Scientist: The target is the carboxypeptidase regulatory-like domain-containing protein from Candidatus Rokubacteria bacterium.

Target sequence: MIQHRHLVTLGAAACVALSLGTAWGAELRGRMTLASGQPAANEAIQLKDKEIGRTDGAGAYLLNLPAGKHTLTVKGQPVDVQVSPNGSRQDVRLK

Starting nanobody sequence: EVQLVESGGGVVQPGGSLRLSCVASRIILGLSTVAWYRQTPGNQRDWLATISRSGSTNYADSVKGRFTVSRDNAKNTVYLQMNSLRPEDTALYYCRDLRHNYWGQGTLVTVSS

Predicted structure:
């Protein structure tokens, strides 16, 4: 799979590639689903008891985290994730 | 050094009850979200229950209604009350501090006739 760089466009009047102003972490993305198989929609994603992101209506999420291992909490469930320096994709099924 | 120590495991008949304890040293456990897991040989550790700093609880479907997690912050302790035990509950039980990512060494629960 070829890695893609994403360009963020800030409207027609100021089309500037802002990807260079990125955070000091790496991207972690994926989808979260409930045990039933339905999307885990609009769920808070916590790290060390602080909300750091949220799934959308389809259960998709995007986080920026330092590379390494992290333990997230979603609906009270611990979710272990691994973030590579080049970005990672991890789909999660909650219990 | 920081330690989490589980205790209260043992041998019990089906339908019986046990209460597990998780006692922490050198950290204030009341500042952490704490989870219970169990593990059978050859399998991954399986999440069972979580108690937040505020006391909110969450349970896996397999134990909901039978297991209750609670905390006593004055004793730096988290408990897992296990009722209506079944042979499939036989496992090594661990507590985990999610804030600092510490694990205990586990306490063995055996449910058999």

Colleague: Every structure and binding outcome we discuss comes from computation, not from experiment.

Scientist: How would you describe the impact of R96K/N101T on binding?

Colleague: Negative, the predictions say. In the parent, Arg96 in CDR3 hydrogen-bonds to the target's Thr71 and forms a salt bridge with its Asp80, while binder Asn101 only grazes that threonine. The variant has no reliable pose. Lysine may be unable to span both partners as arginine's broad guanidinium group does, though either mutation could contribute.

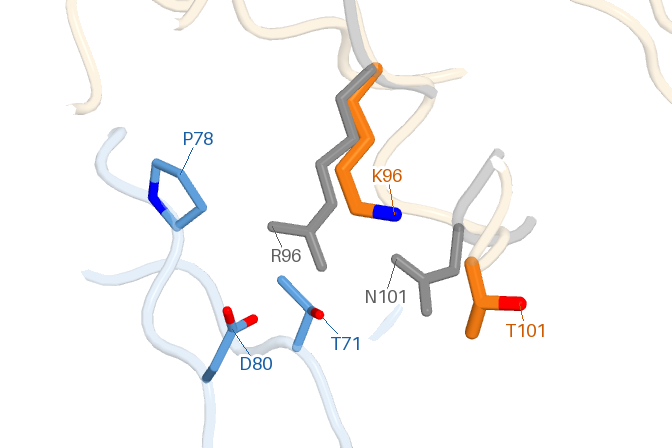
R96K/N101T is shown with old side chains in gray, new ones in orange, and target Thr71, Pro78 and Asp80 in blue. Here and below, any dashes link polar atoms that lie close in one sampled model; some don't hold up in repeat predictions, and the text doesn't count them.

Scientist: In the computational model, does N58F/R96F tighten or loosen the complex?

Colleague: It loosens the modelled complex greatly. The parent's Asn58, in CDR2, rests against target Gly76, but the variant cannot be placed with confidence. Phenylalanine offers neither the charge nor the hydrogen bonding of binder Arg96, a plausible cause that can't be separated from N58F.

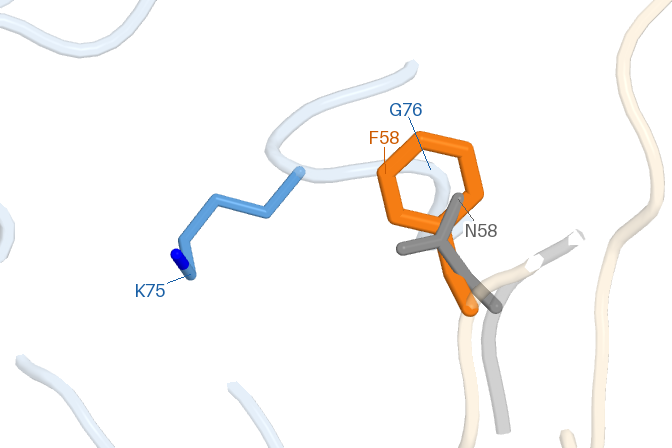
N58F is shown with target Lys75 and Gly76.

Scientist: Would R96K/L98I be considered an affinity-maturing change?

Colleague: No, it erodes predicted affinity. Binder Lys96 keeps the hydrogen bond to target Thr71 but loses the salt bridge to Asp80. Nearby in CDR3, Leu98 lay against target Pro78, whereas Ile98 leans on Thr71. Binder Arg99 gains contact with target Lys48, apparently too little to compensate.

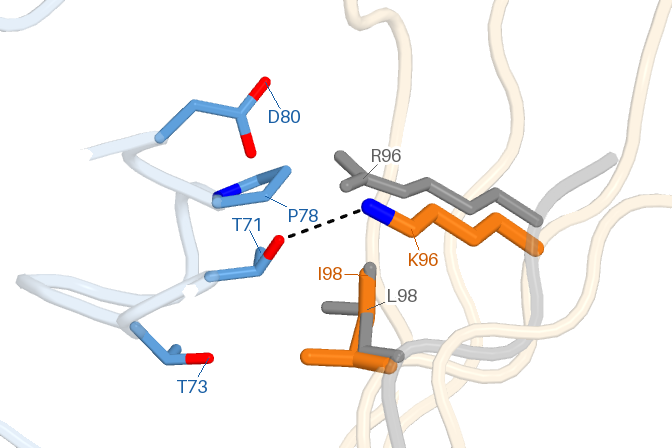
R96K/L98I is shown with target Thr71, Thr73, Pro78 and Asp80.

Scientist: What impact does R53Y/R96Y have on binding?

Colleague: A strongly negative one is predicted. The parent's Arg53, in CDR2, lies against target Asp49, and its Arg96 pairs with target Asp80. The tyrosines remove positive charge beside both acids, which may be the trouble, but there is no trustworthy pose to check.

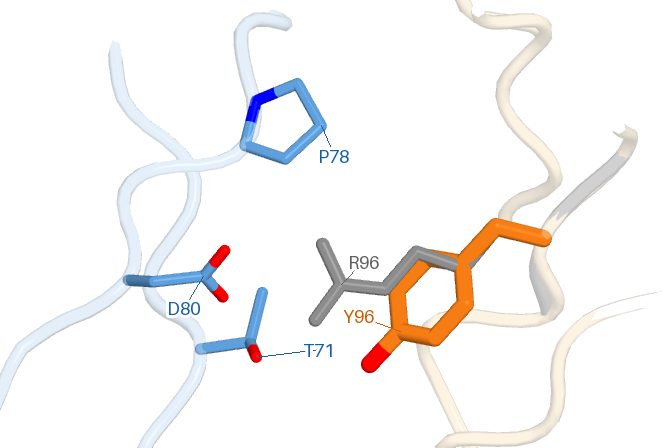
R96Y is shown with target Thr71, Pro78 and Asp80, the variant laid onto the parent's pose.

Scientist: Does T50I/R53K tighten or loosen the modelled complex?

Colleague: It loosens it in the model. Thr50 in CDR2 sits against target Gly76 and hydrogen-bonds to its backbone. Isoleucine has no hydroxyl and only brushes target Gly76 and Pro78. Binder Lys53 still meets target Asp49, and binder Asn58 gains a hydrogen bond to the backbone of target Lys75, so I suspect the loss at position 50.

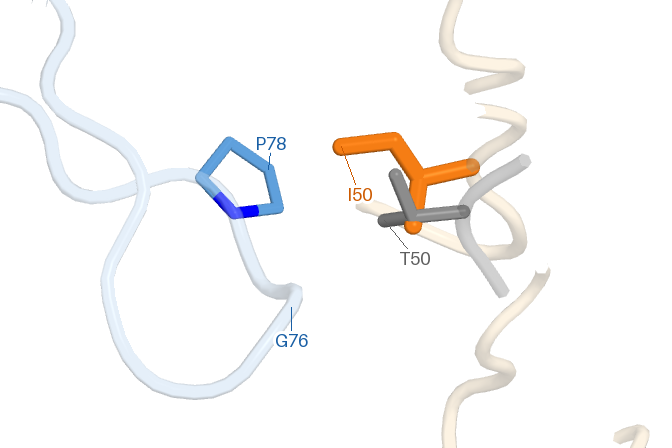
T50I is shown with target Gly76 and Pro78.

Scientist: Would T50S/R99Y mature affinity?

Colleague: No, predicted affinity falls sharply, and no dependable pose emerges. Serine keeps the hydroxyl of binder Thr50 but lacks its methyl, which may help seat it on target Gly76. Arg99 in CDR3 only skims target Lys48 and Asp49 in the parent. These contacts don't explain so large a drop.

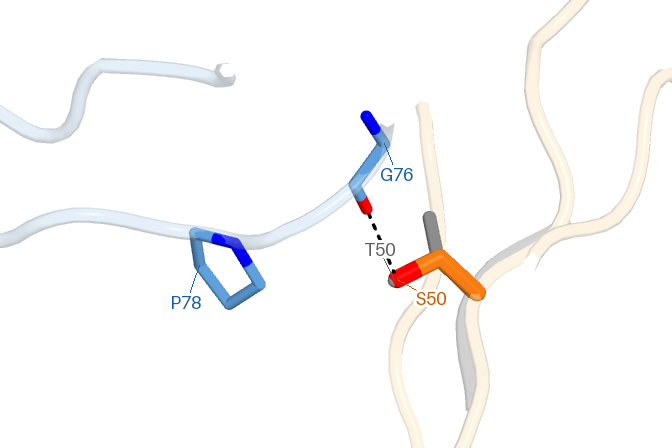
T50S is shown with target Gly76 and Pro78.

Scientist: How would you describe the impact of R53K alone?

Colleague: Negligible, by the predictions. Lysine lies against target Asp49 just as arginine does, so either long, positive side chain seems to serve. The starting design remains the parent.

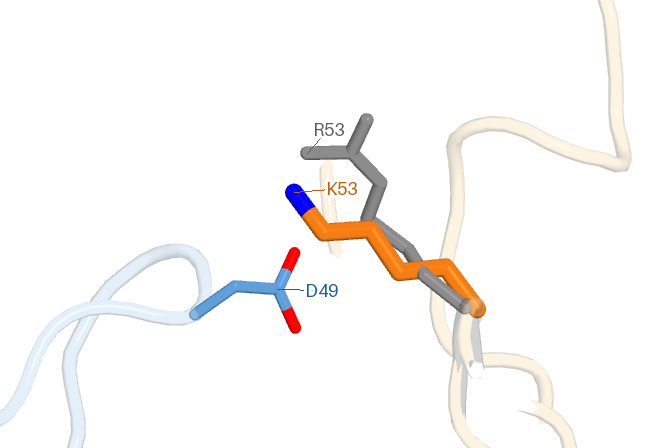
R53K is shown with target Asp49.

Scientist: In the model, does T33S tighten or loosen the complex?

Colleague: It tightens the modelled complex, and this variant becomes the parent. Threonine and serine at this CDR1 position both hydrogen-bond to target Asp49. Dropping the methyl might let the hydroxyl settle more comfortably, but the contacts themselves don't reveal the reason.

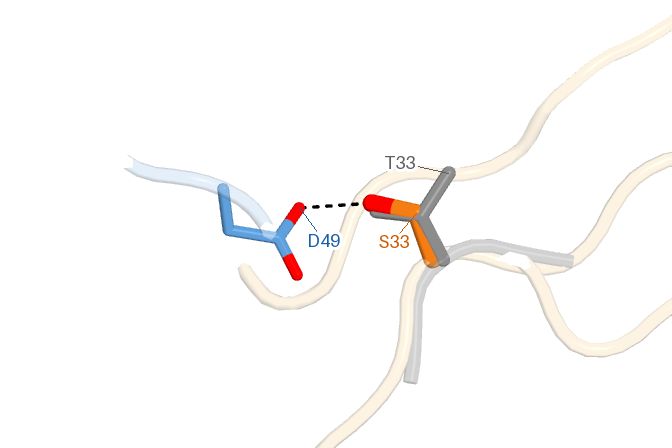
T33S is shown with target Asp49.

Scientist: Would S33R/N58W count as affinity-maturing?

Colleague: No, predicted affinity stays about flat, so the parent stands. Binder Arg33 replaces serine's hydrogen bond to target Asp49 with a salt bridge and also hydrogen-bonds to target Thr73. Binder Trp58 covers target Lys75 and Gly76, as asparagine did, and framework Trp47 and Ala60 gain contact with target Lys95. The added contacts bring no clear benefit, perhaps because accommodating larger side chains has a cost.

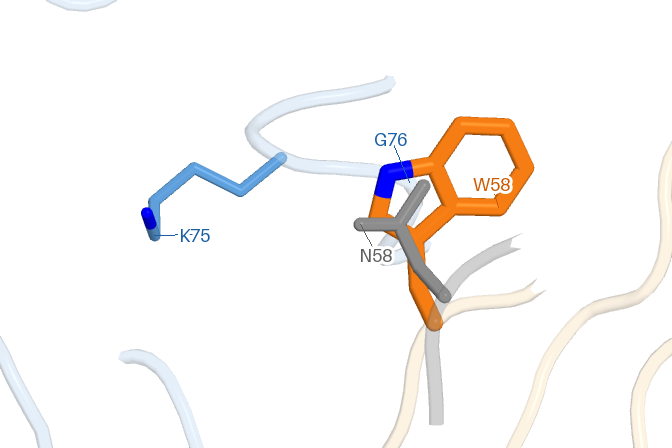
N58W is shown with target Lys75 and Gly76.

Scientist: What is the impact of R96Y by itself?

Colleague: Strongly negative in the prediction, with no credible pose. This isolates binder position 96: replacing arginine with tyrosine is enough to do the damage. A neutral ring cannot form the salt bridge to target Asp80 and probably fits poorly beside target Thr71.

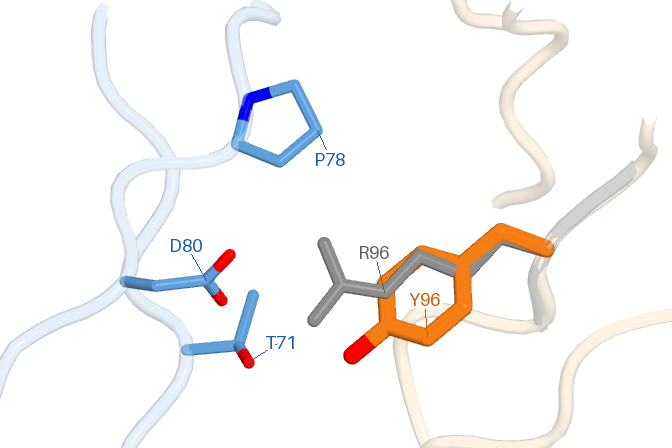
R96Y is shown with target Thr71, Pro78 and Asp80, the variant superimposed on the parent's pose.

Scientist: Does S33V/R96K tighten or loosen the complex?

Colleague: It loosens the modelled complex greatly and leaves the pose uncertain. Valine cannot make the hydrogen bond from binder Ser33 to target Asp49, and lysine may again miss target Asp80. Both acids could therefore lose their partners at once.

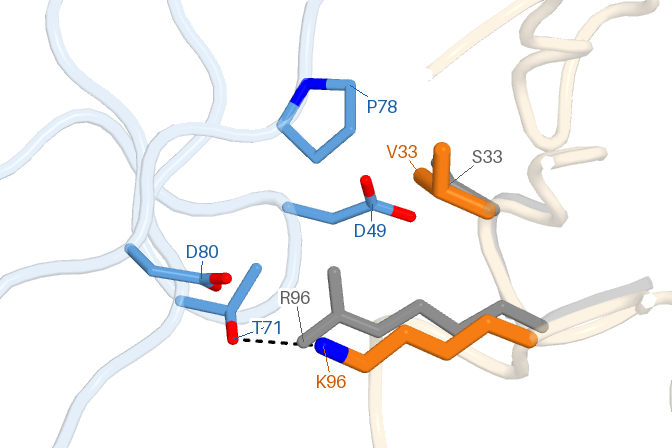
S33V/R96K is shown with target Asp49, Thr71, Pro78 and Asp80.

Scientist: Is A35R/R96F an affinity-maturing change?

Colleague: No, it severely erodes predicted affinity, and no convincing pose appears. Ala35 in CDR1 lightly touches target Pro78, so arginine might crowd that spot. But losing the bonds from binder Arg96 to target Thr71 and Asp80 could be enough on its own.

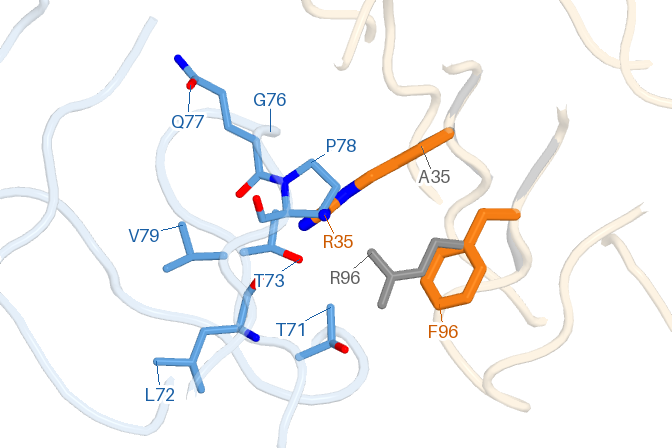
A35R/R96F is shown with target Thr71, Thr73, Pro78 and their neighbours, the variant laid onto the parent's pose.

Scientist: How would you describe the impact of R53K/R99N?

Colleague: Positive, according to the predictions, and both mutations carry forward. Binder Arg99 only grazed target Lys48, whereas Asn99 rests against it and hydrogen-bonds to target Asp49. A short, neutral amide plausibly suits these adjacent opposite charges. Binder position 53 just brushes that aspartate before and after, and R53K was neutral earlier, so R99N is the likelier contributor.

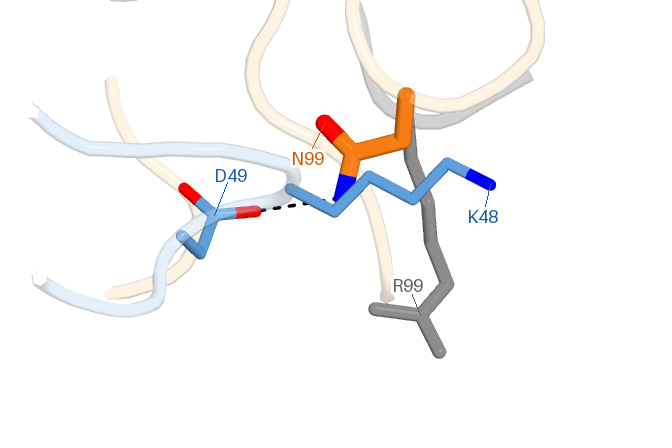
R99N is shown with target Lys48 and Asp49.

Scientist: In the model, does H100N/N101D tighten or loosen the complex?

Colleague: It tightens the modelled complex, giving a new parent. In CDR3, Asn101 scarcely reached target Thr71, while Asp101 forms a salt bridge with target Lys69. Neither histidine nor asparagine at binder position 100 makes a lasting target contact. The new charge pair is the natural explanation, although H100N could act through the loop's shape.

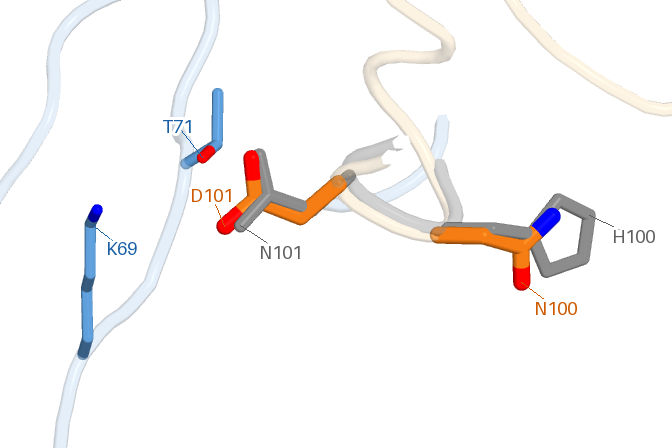
H100N/N101D is shown with target Lys69 and Thr71.

Scientist: Would S33D/D101E mature affinity?

Colleague: No, predicted affinity drops steeply, and the nanobody sits differently. Binder Ser33 bonded to target Asp49, but Asp33 pairs with target Arg31. Binder Glu101 gives up target Lys69, lying against the target's Arg29 and forming a salt bridge with its Arg89. An acid facing target Asp49 may destabilize the original pose, though the longer glutamate could also matter.

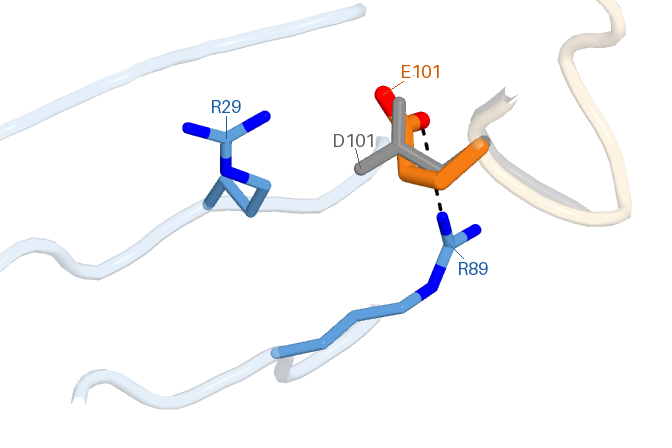
D101E is shown with target Arg29 and Arg89, the parent laid onto the variant's pose.

Scientist: What impact does L98F have on binding?

Colleague: A strongly negative one is expected. Binder Phe98 keeps leucine's contact with target Pro78 and adds Thr71, but binder Asn99 no longer rests on target Lys48. The bulkier ring may push the neighbouring part of CDR3 out of place.

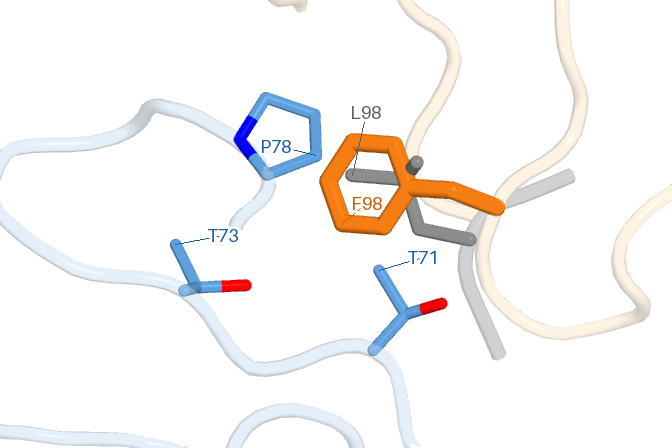
L98F is shown with target Thr71, Thr73 and Pro78.

Scientist: Does S33R/N58S tighten or loosen the complex?

Colleague: It loosens the modelled complex greatly. Binder Arg33 again forms a salt bridge with target Asp49 and a hydrogen bond to Thr73. Binder Ser58 keeps asparagine's contact with target Gly76 but loses Lys75. Since S33R/N58W was neutral, that loss may matter. The parent has changed too, however, and arginine might now compete with binder Asn99 around target Asp49.

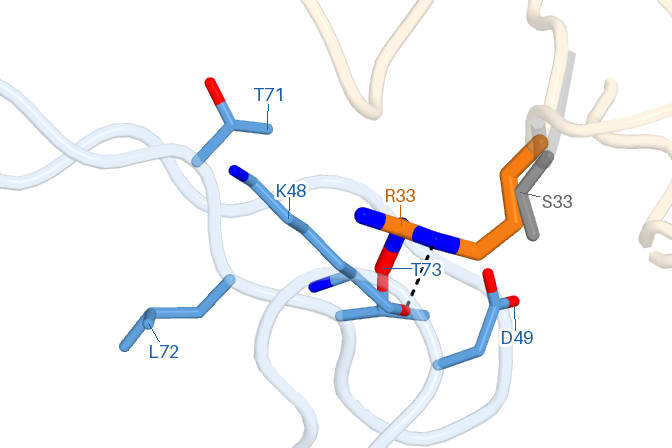
S33R is shown with target Lys48, Asp49, Thr71, Leu72 and Thr73.

Scientist: Which design comes out best overall?

Colleague: The one carrying T33S/R53K/R99N/H100N/N101D. Its predicted binding is far better than the starting design's, with moderate confidence in the modelled interface.

Final sequence: EVQLVESGGGVVQPGGSLRLSCVASRIILGLSSVAWYRQTPGNQRDWLATISKSGSTNYADSVKGRFTVSRDNAKNTVYLQMNSLRPEDTALYYCRDLNNDYWGQGTLVTVSS

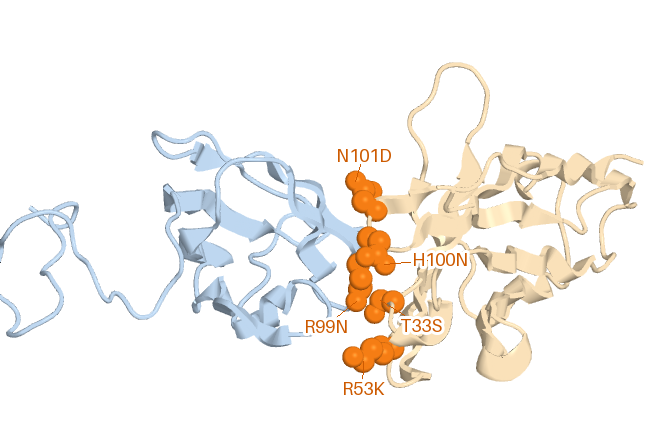
The whole final complex is shown with the target in pale blue, the binder in pale orange, and side chains that differ from the start as orange spheres.

Scientist: What does this target want from a binder?

Colleague: The predictions favor arginine at binder position 96, linking target Thr71 and Asp80. Every variant that replaces it fares worse, though only tyrosine appears as a lone mutation. They also favor leucine at binder position 98, which joins framework Tyr37 and Trp47 around target Pro78. Framework Asp46 pairs with target Lys95, but none of those framework residues is varied.

In CDR2, the models favor keeping Thr50 for the backbone of target Gly76 and Asn58 for contact with target Lys75 and Gly76, while position 53 accepts lysine or arginine. Target Asp49 appears best served by small, neutral hydrogen-bond donors, the binder's Ser33 and Asn99, and target Lys69 by an aspartate at binder position 101.

The predictions argue against tyrosine at binder position 96 and phenylalanine at 98. Less firmly, since the evidence comes from paired mutations, they disfavor lysine or phenylalanine at 96, valine or aspartate at 33, and isoleucine or serine at 50. Overall they favor well-placed polar groups over added bulk, even when the bulk brings extra contacts.